User: The target is a plasmid stabilization system protein from Methylococcales: MYRVIYRKTAAKALLKMPHRAAEQFKEAFEQMAINDEDGLDIKKLEGREGFRLRIGGYRAIYLKLNDVLIIEVLKVGSRGDIYK
The starting binder is a nanobody, numbered sequentially along its chain: QLQLVESGGGLVQAGGSLRLSCTASGSTYREGWFRQGPGKEREFVAYIPTDDDETYYADSVKGRFTISRDNAKNTLYLQMNSLKSEDTAVYYCAASDNIFGFGPAVWGKGTRVTVSS
Where do they meet?

Expert: The site spans target strand residues R3, I5, Y6, L63, L65, I70, E72 and L74, loop residues R7, E49, D67 and V68, and helix residue K8. Binder F34, F44, Y47, Y56 and W107 cover the hydrophobic part, while binder R30 and D51 form salt bridges with target E49 and R7. Every structure and binding outcome here is computed from a model of the interface, not measured.

User: Does the binder bind better with P49K?

Expert: No, it is predicted to bind far worse. Binder P49 rests against target R7, and with lysine no reliable pose emerges. Repulsion between the positive side chains is a plausible cause.

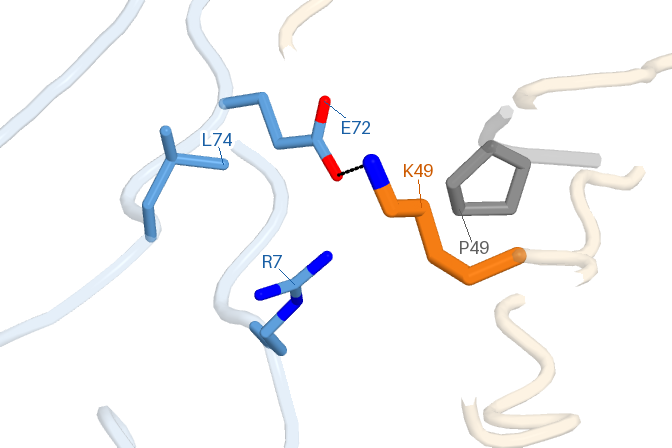
P49K is shown with the old side chain gray, the new one orange, and target R7, E72 and L74 blue. Each close-up shows one of several predicted models, with close polar atoms joined by dashes; a bond that most other predictions lack is treated as absent in the text.

User: Would F100I make the complex more or less stable?

Expert: About equally stable in the model. Either side chain only grazes target E49, and the start remains the incumbent, the best design so far.

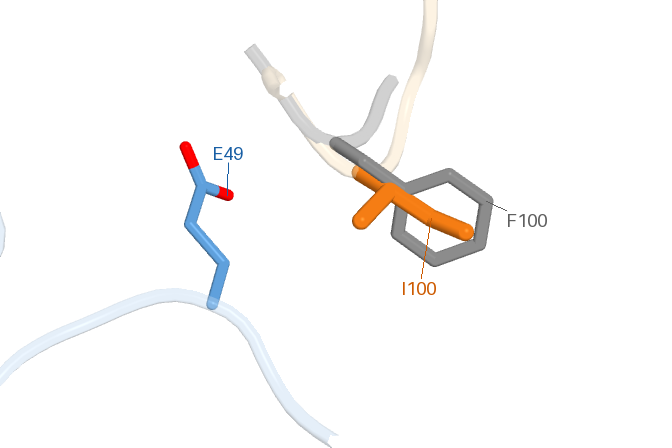
F100I is shown with target E49.

User: Is binding preserved with P104K?

Expert: Preserved and improved, by prediction, so this becomes the incumbent. Both residues merely brush target D67, though lysine may add longer-range attraction to that acid.

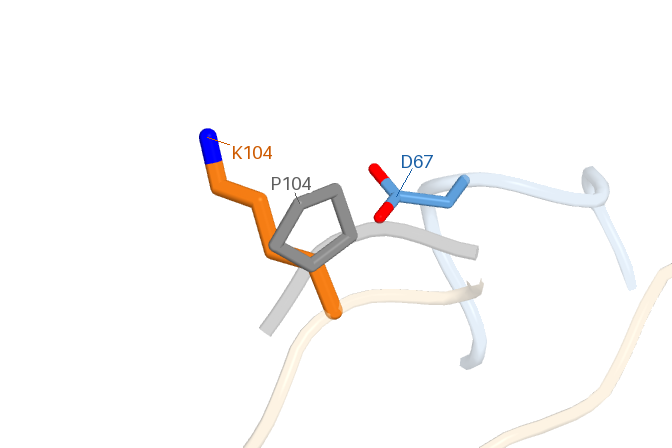
P104K is shown with target D67.

User: Does adding F100N improve binding?

Expert: Yes, predicted binding is better, and N100 joins K104 in the incumbent. Contact with target E49 stays marginal, but binder Y56 gains packing against target Y6, and binder F102 against target E49. Since isoleucine makes no difference, a polar residue may suit this loop position better.

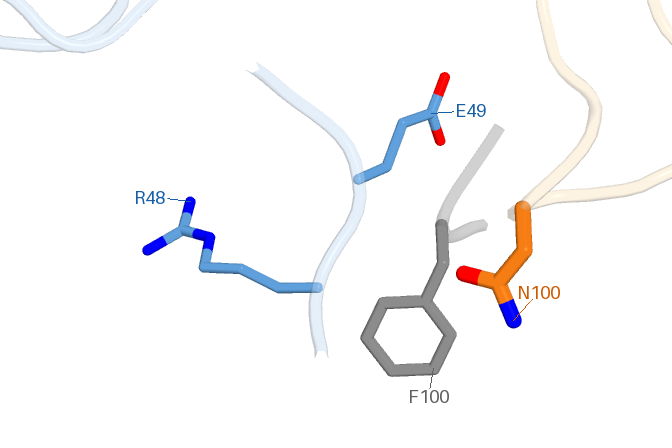
F100N is shown with target R48 and E49.

User: Would the complex be more or less stable with A105K?

Expert: Far less stable, the model predicts. Binder A105 sits against target D67 and makes a backbone hydrogen bond to it, whereas the variant has no dependable pose. Lysine may be too large here despite its complementary charge.

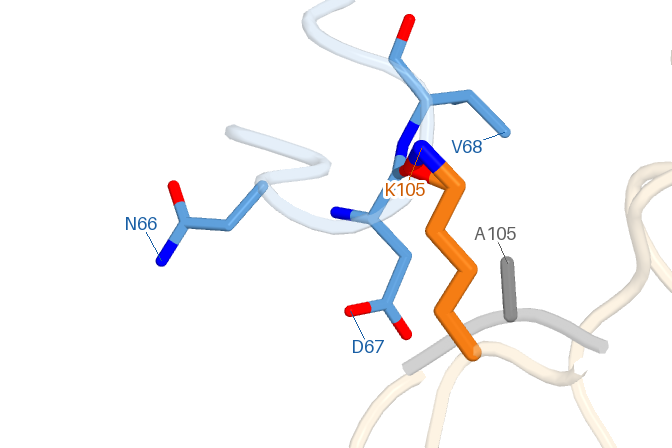
A105K is shown with target N66, D67 and V68.

User: Is binding preserved with P49Y?

Expert: Yes, predicted binding is essentially preserved, and the incumbent stays. Tyrosine keeps proline's packing against target R7 and E72 and hydrogen-bonds to the latter. Among other shifts, binder Y47 loses its hold on target E72, so gains and losses may cancel.

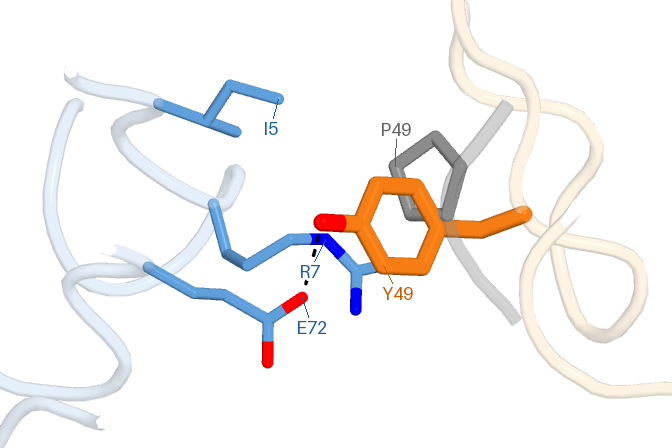
P49Y is shown with target I5, R7 and E72, the old binder laid onto the new pose.

User: Does the binder bind better with K104F?

Expert: No, far worse by prediction. Lysine's light touch on target D67 gives way to a design that cannot be placed reliably. Losing positive charge and adding a bulky ring could both matter.

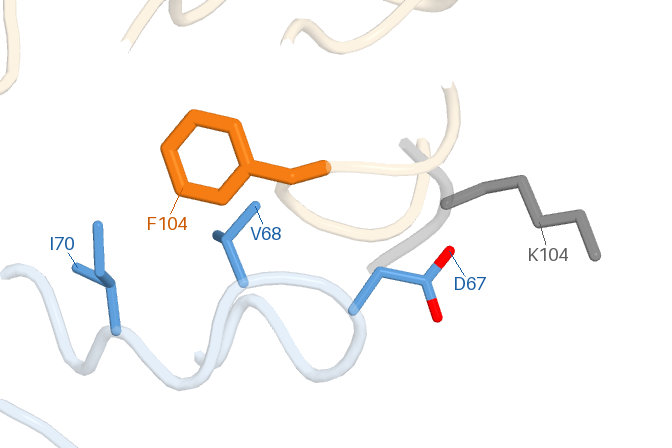
K104F is laid onto the earlier pose, with target D67, V68 and I70.

User: Would G101S+K104F make the complex more or less stable?

Expert: Far less stable in the model. Binder G101 and K104 skim target E49 and D67 respectively, and the double mutant has no trustworthy pose. K104F alone is enough for such a drop, and serine does not rescue it.

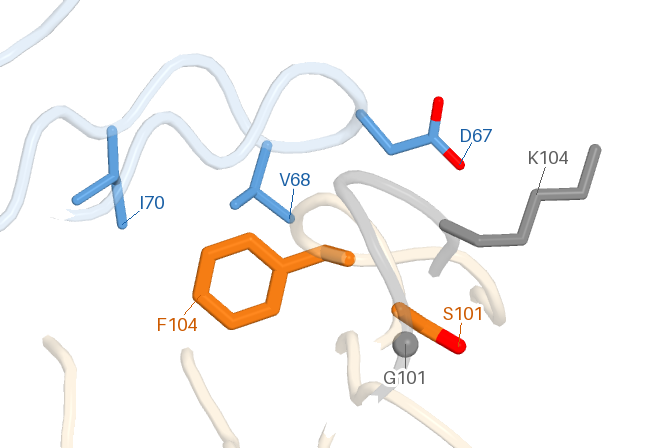
G101S+K104F is laid onto the earlier pose, with target D67, V68 and I70.

User: Is binding preserved with F102R?

Expert: No, it is predicted to be reduced. Binder F102 lies against target E49. Arginine could in principle pair with that acid, but it makes no lasting target contact.

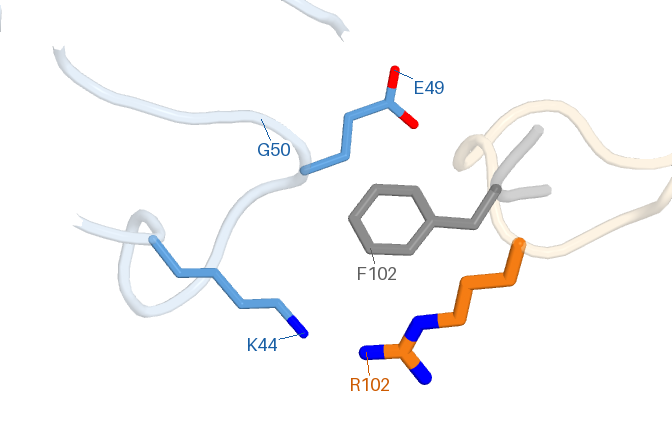
F102R is shown with target K44, E49 and G50.

User: Does Y47L improve binding?

Expert: No, predicted binding is far worse. Binder Y47 spans target I5, I70 and E72 and hydrogen-bonds to the last, while leucine reaches only target I70. New contacts elsewhere apparently cannot replace the broad ring and its hydroxyl.

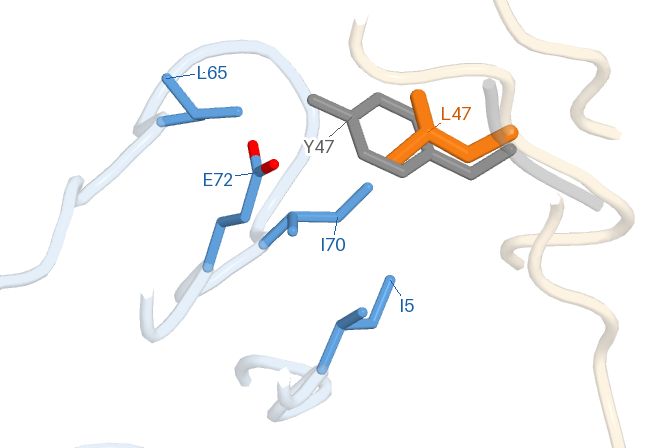
Y47L is shown with target I5, L65, I70 and E72.

User: Would the complex be more or less stable with R30F?

Expert: Far less stable, as computed. The incumbent's R30 leans on target L65, yet phenylalanine yields no convincing pose. Hydrophobicity alone seems insufficient, perhaps because the target's nearby acids favor a positive charge.

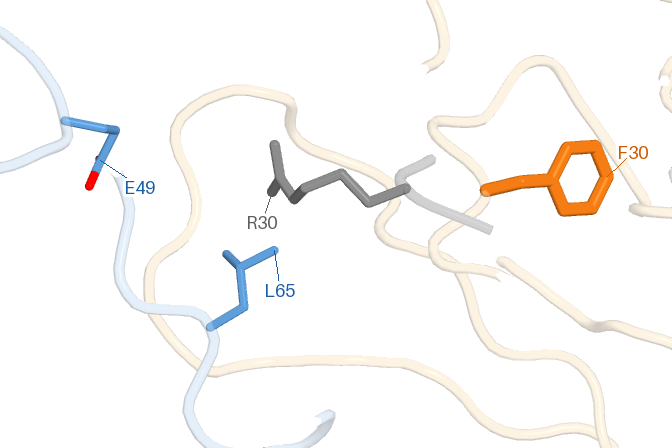
R30F is shown with target E49 and L65.

User: Is binding preserved with S96I+G103R?

Expert: Preserved and improved in the prediction, so both enter the incumbent. Binder S96 has no persistent contact, but isoleucine meets target V68, a good hydrophobic match. Position 103 only grazes target D67 either way. Binder R30 also gains a salt bridge to target E72, while nearing the like-charged target R7. This design alone cannot separate the two mutations.

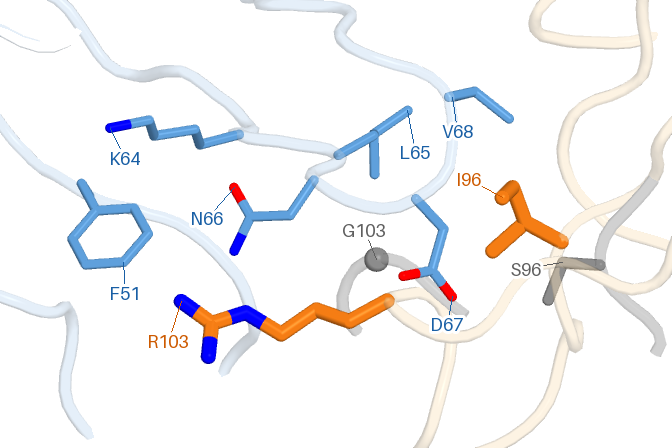
S96I+G103R is shown with target residues including L65, D67 and V68.

User: Does the binder bind better with N98S?

Expert: No, about the same by prediction, so N98 stays. Neither residue holds a target contact, and binder Y47 loses its packing against target I5 without evident cost.

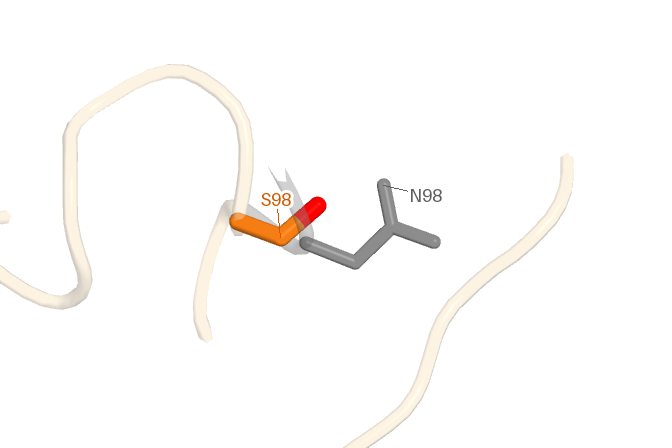
N98S is shown with no target residue close enough to draw.

User: Would K104F make this incumbent's complex more or less stable?

Expert: Again far less stable in the model. Where lysine hardly contacts target D67, phenylalanine makes a backbone hydrogen bond to it and packs against target V68. These added contacts do not explain the drop, though lost charge attraction might.

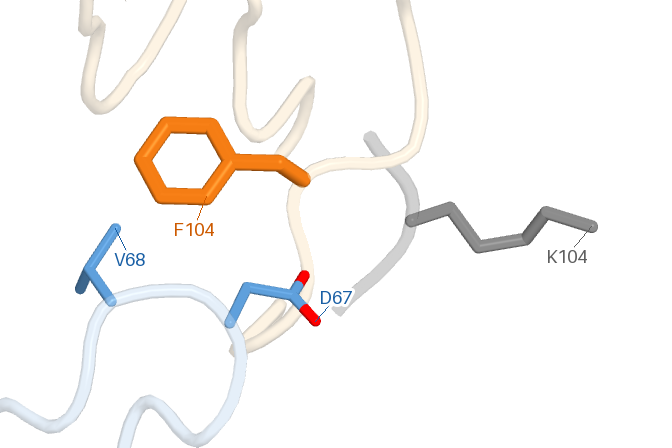
K104F is shown with target D67 and V68, the old binder laid onto the new pose.

User: Is binding preserved with R103G?

Expert: Yes, predicted binding is essentially preserved. Arginine's faint contact with target D67 becomes a hydrogen bond between backbones, binder I96 gains target L65, and binder R30 switches from target E72 to E49. The incumbent keeps R103, but this reversal points to S96I as the source of the pair's gain.

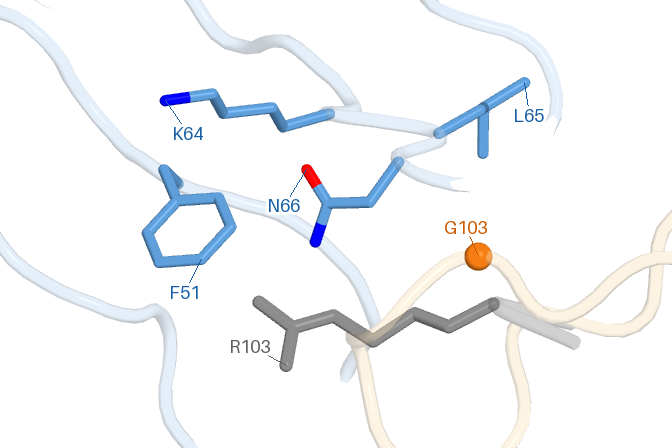
R103G is shown with target F51, K64, L65 and N66.

User: Does F102N improve binding?

Expert: No, it is predicted to be about the same, and F102 stays. The ring's packing against target E49 and L65 disappears and asparagine adds no steady contact, so that packing seems dispensable here.

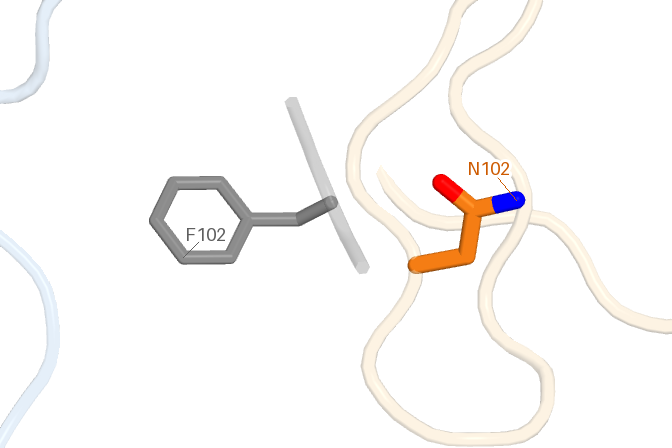
F102N is shown with the old binder laid onto the new pose and no target residue in range.

User: Would R30V make the complex more or less stable?

Expert: Far less stable, as modelled. Valine has no lasting target contact, so arginine's salt bridge to target E72 goes, as does binder E54's to target R7. Those losses seem to outweigh removing a positive charge from beside target R7.

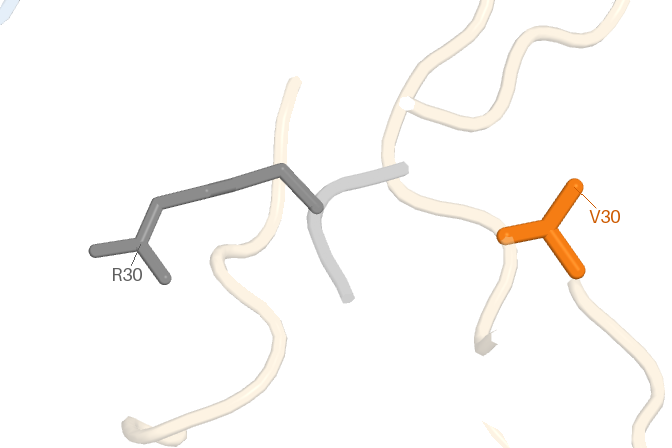
R30V is shown with the old binder laid onto the new pose and no target residue in range.

User: Is binding preserved with N98S+R103G?

Expert: Yes, essentially preserved by prediction, as with each alone, and the incumbent stands. Binder S98 just reaches target E49, G103 trades arginine's light touch for a backbone hydrogen bond with target D67, and binder I96 gains target L65.

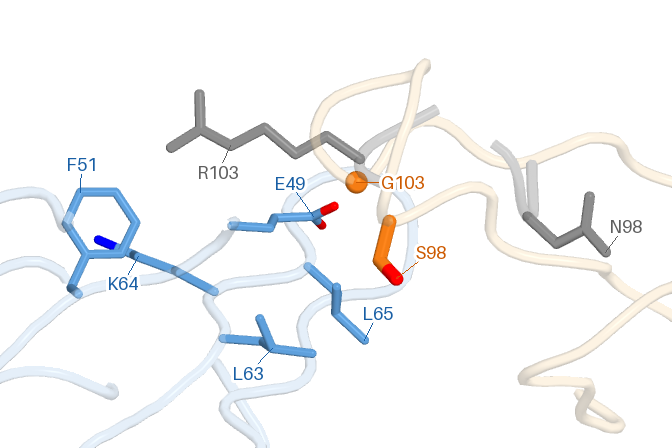
N98S+R103G is shown with target residues including E49, F51 and L65.

User: Does the binder bind better with F102I?

Expert: No, about the same in the model. Isoleucine gives up the ring's contacts with target E49 and L65, while binder Y29 gains target L63. Since asparagine is also tolerated, the F102R penalty may reflect arginine itself or the earlier incumbent.

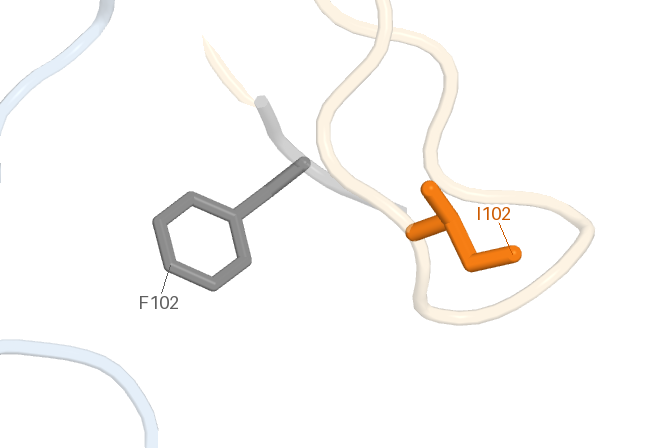
F102I is shown with the old binder laid onto the new pose and no target residue in range.

User: Which design is best overall?

Expert: The one carrying S96I+F100N+G103R+P104K, which has a confidently modelled interface and is predicted to bind far better than the start: QLQLVESGGGLVQAGGSLRLSCTASGSTYREGWFRQGPGKEREFVAYIPTDDDETYYADSVKGRFTISRDNAKNTLYLQMNSLKSEDTAVYYCAAIDNINGFRKAVWGKGTRVTVSS

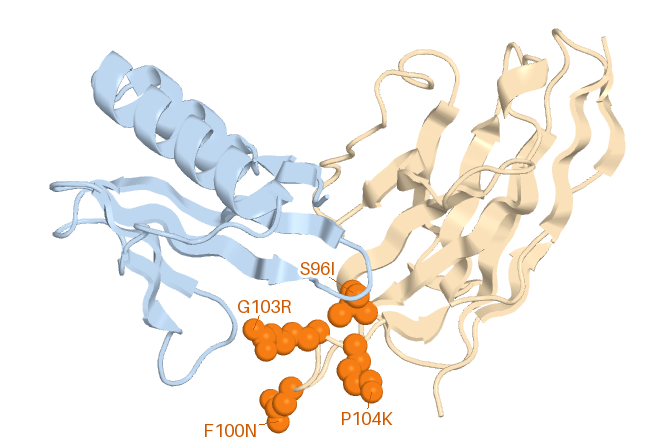
The final complex shows the target pale blue and the binder pale orange, with side chains that differ from the start as orange spheres.

User: What does this target want from a binder?

Expert: The predictions favor a hydrophobic center edged with complementary charges. Binder F44 and Y47 cover target I5 and I70, binder Y56 lies along target I5 to R7, and binder F34, I96 and W107 surround target V68. Of these, mutations support only tyrosine at 47, which also hydrogen-bonds to target E72, and isoleucine at 96; the rest are inferred from contacts.

At the edges, the predictions favor arginine at binder 30 to reach target E72 or E49, and lysine at 104 and a small alanine at 105 beside target D67. They also favor polar asparagine at binder 100, and place binder D52 and E54 against target R7. Binder positions 49, 98, 102 and 103 tolerate some substitutions. The predictions disfavor lysine at 49 or 105, leucine at 47, phenylalanine or valine at 30, arginine at 102 and phenylalanine at 104.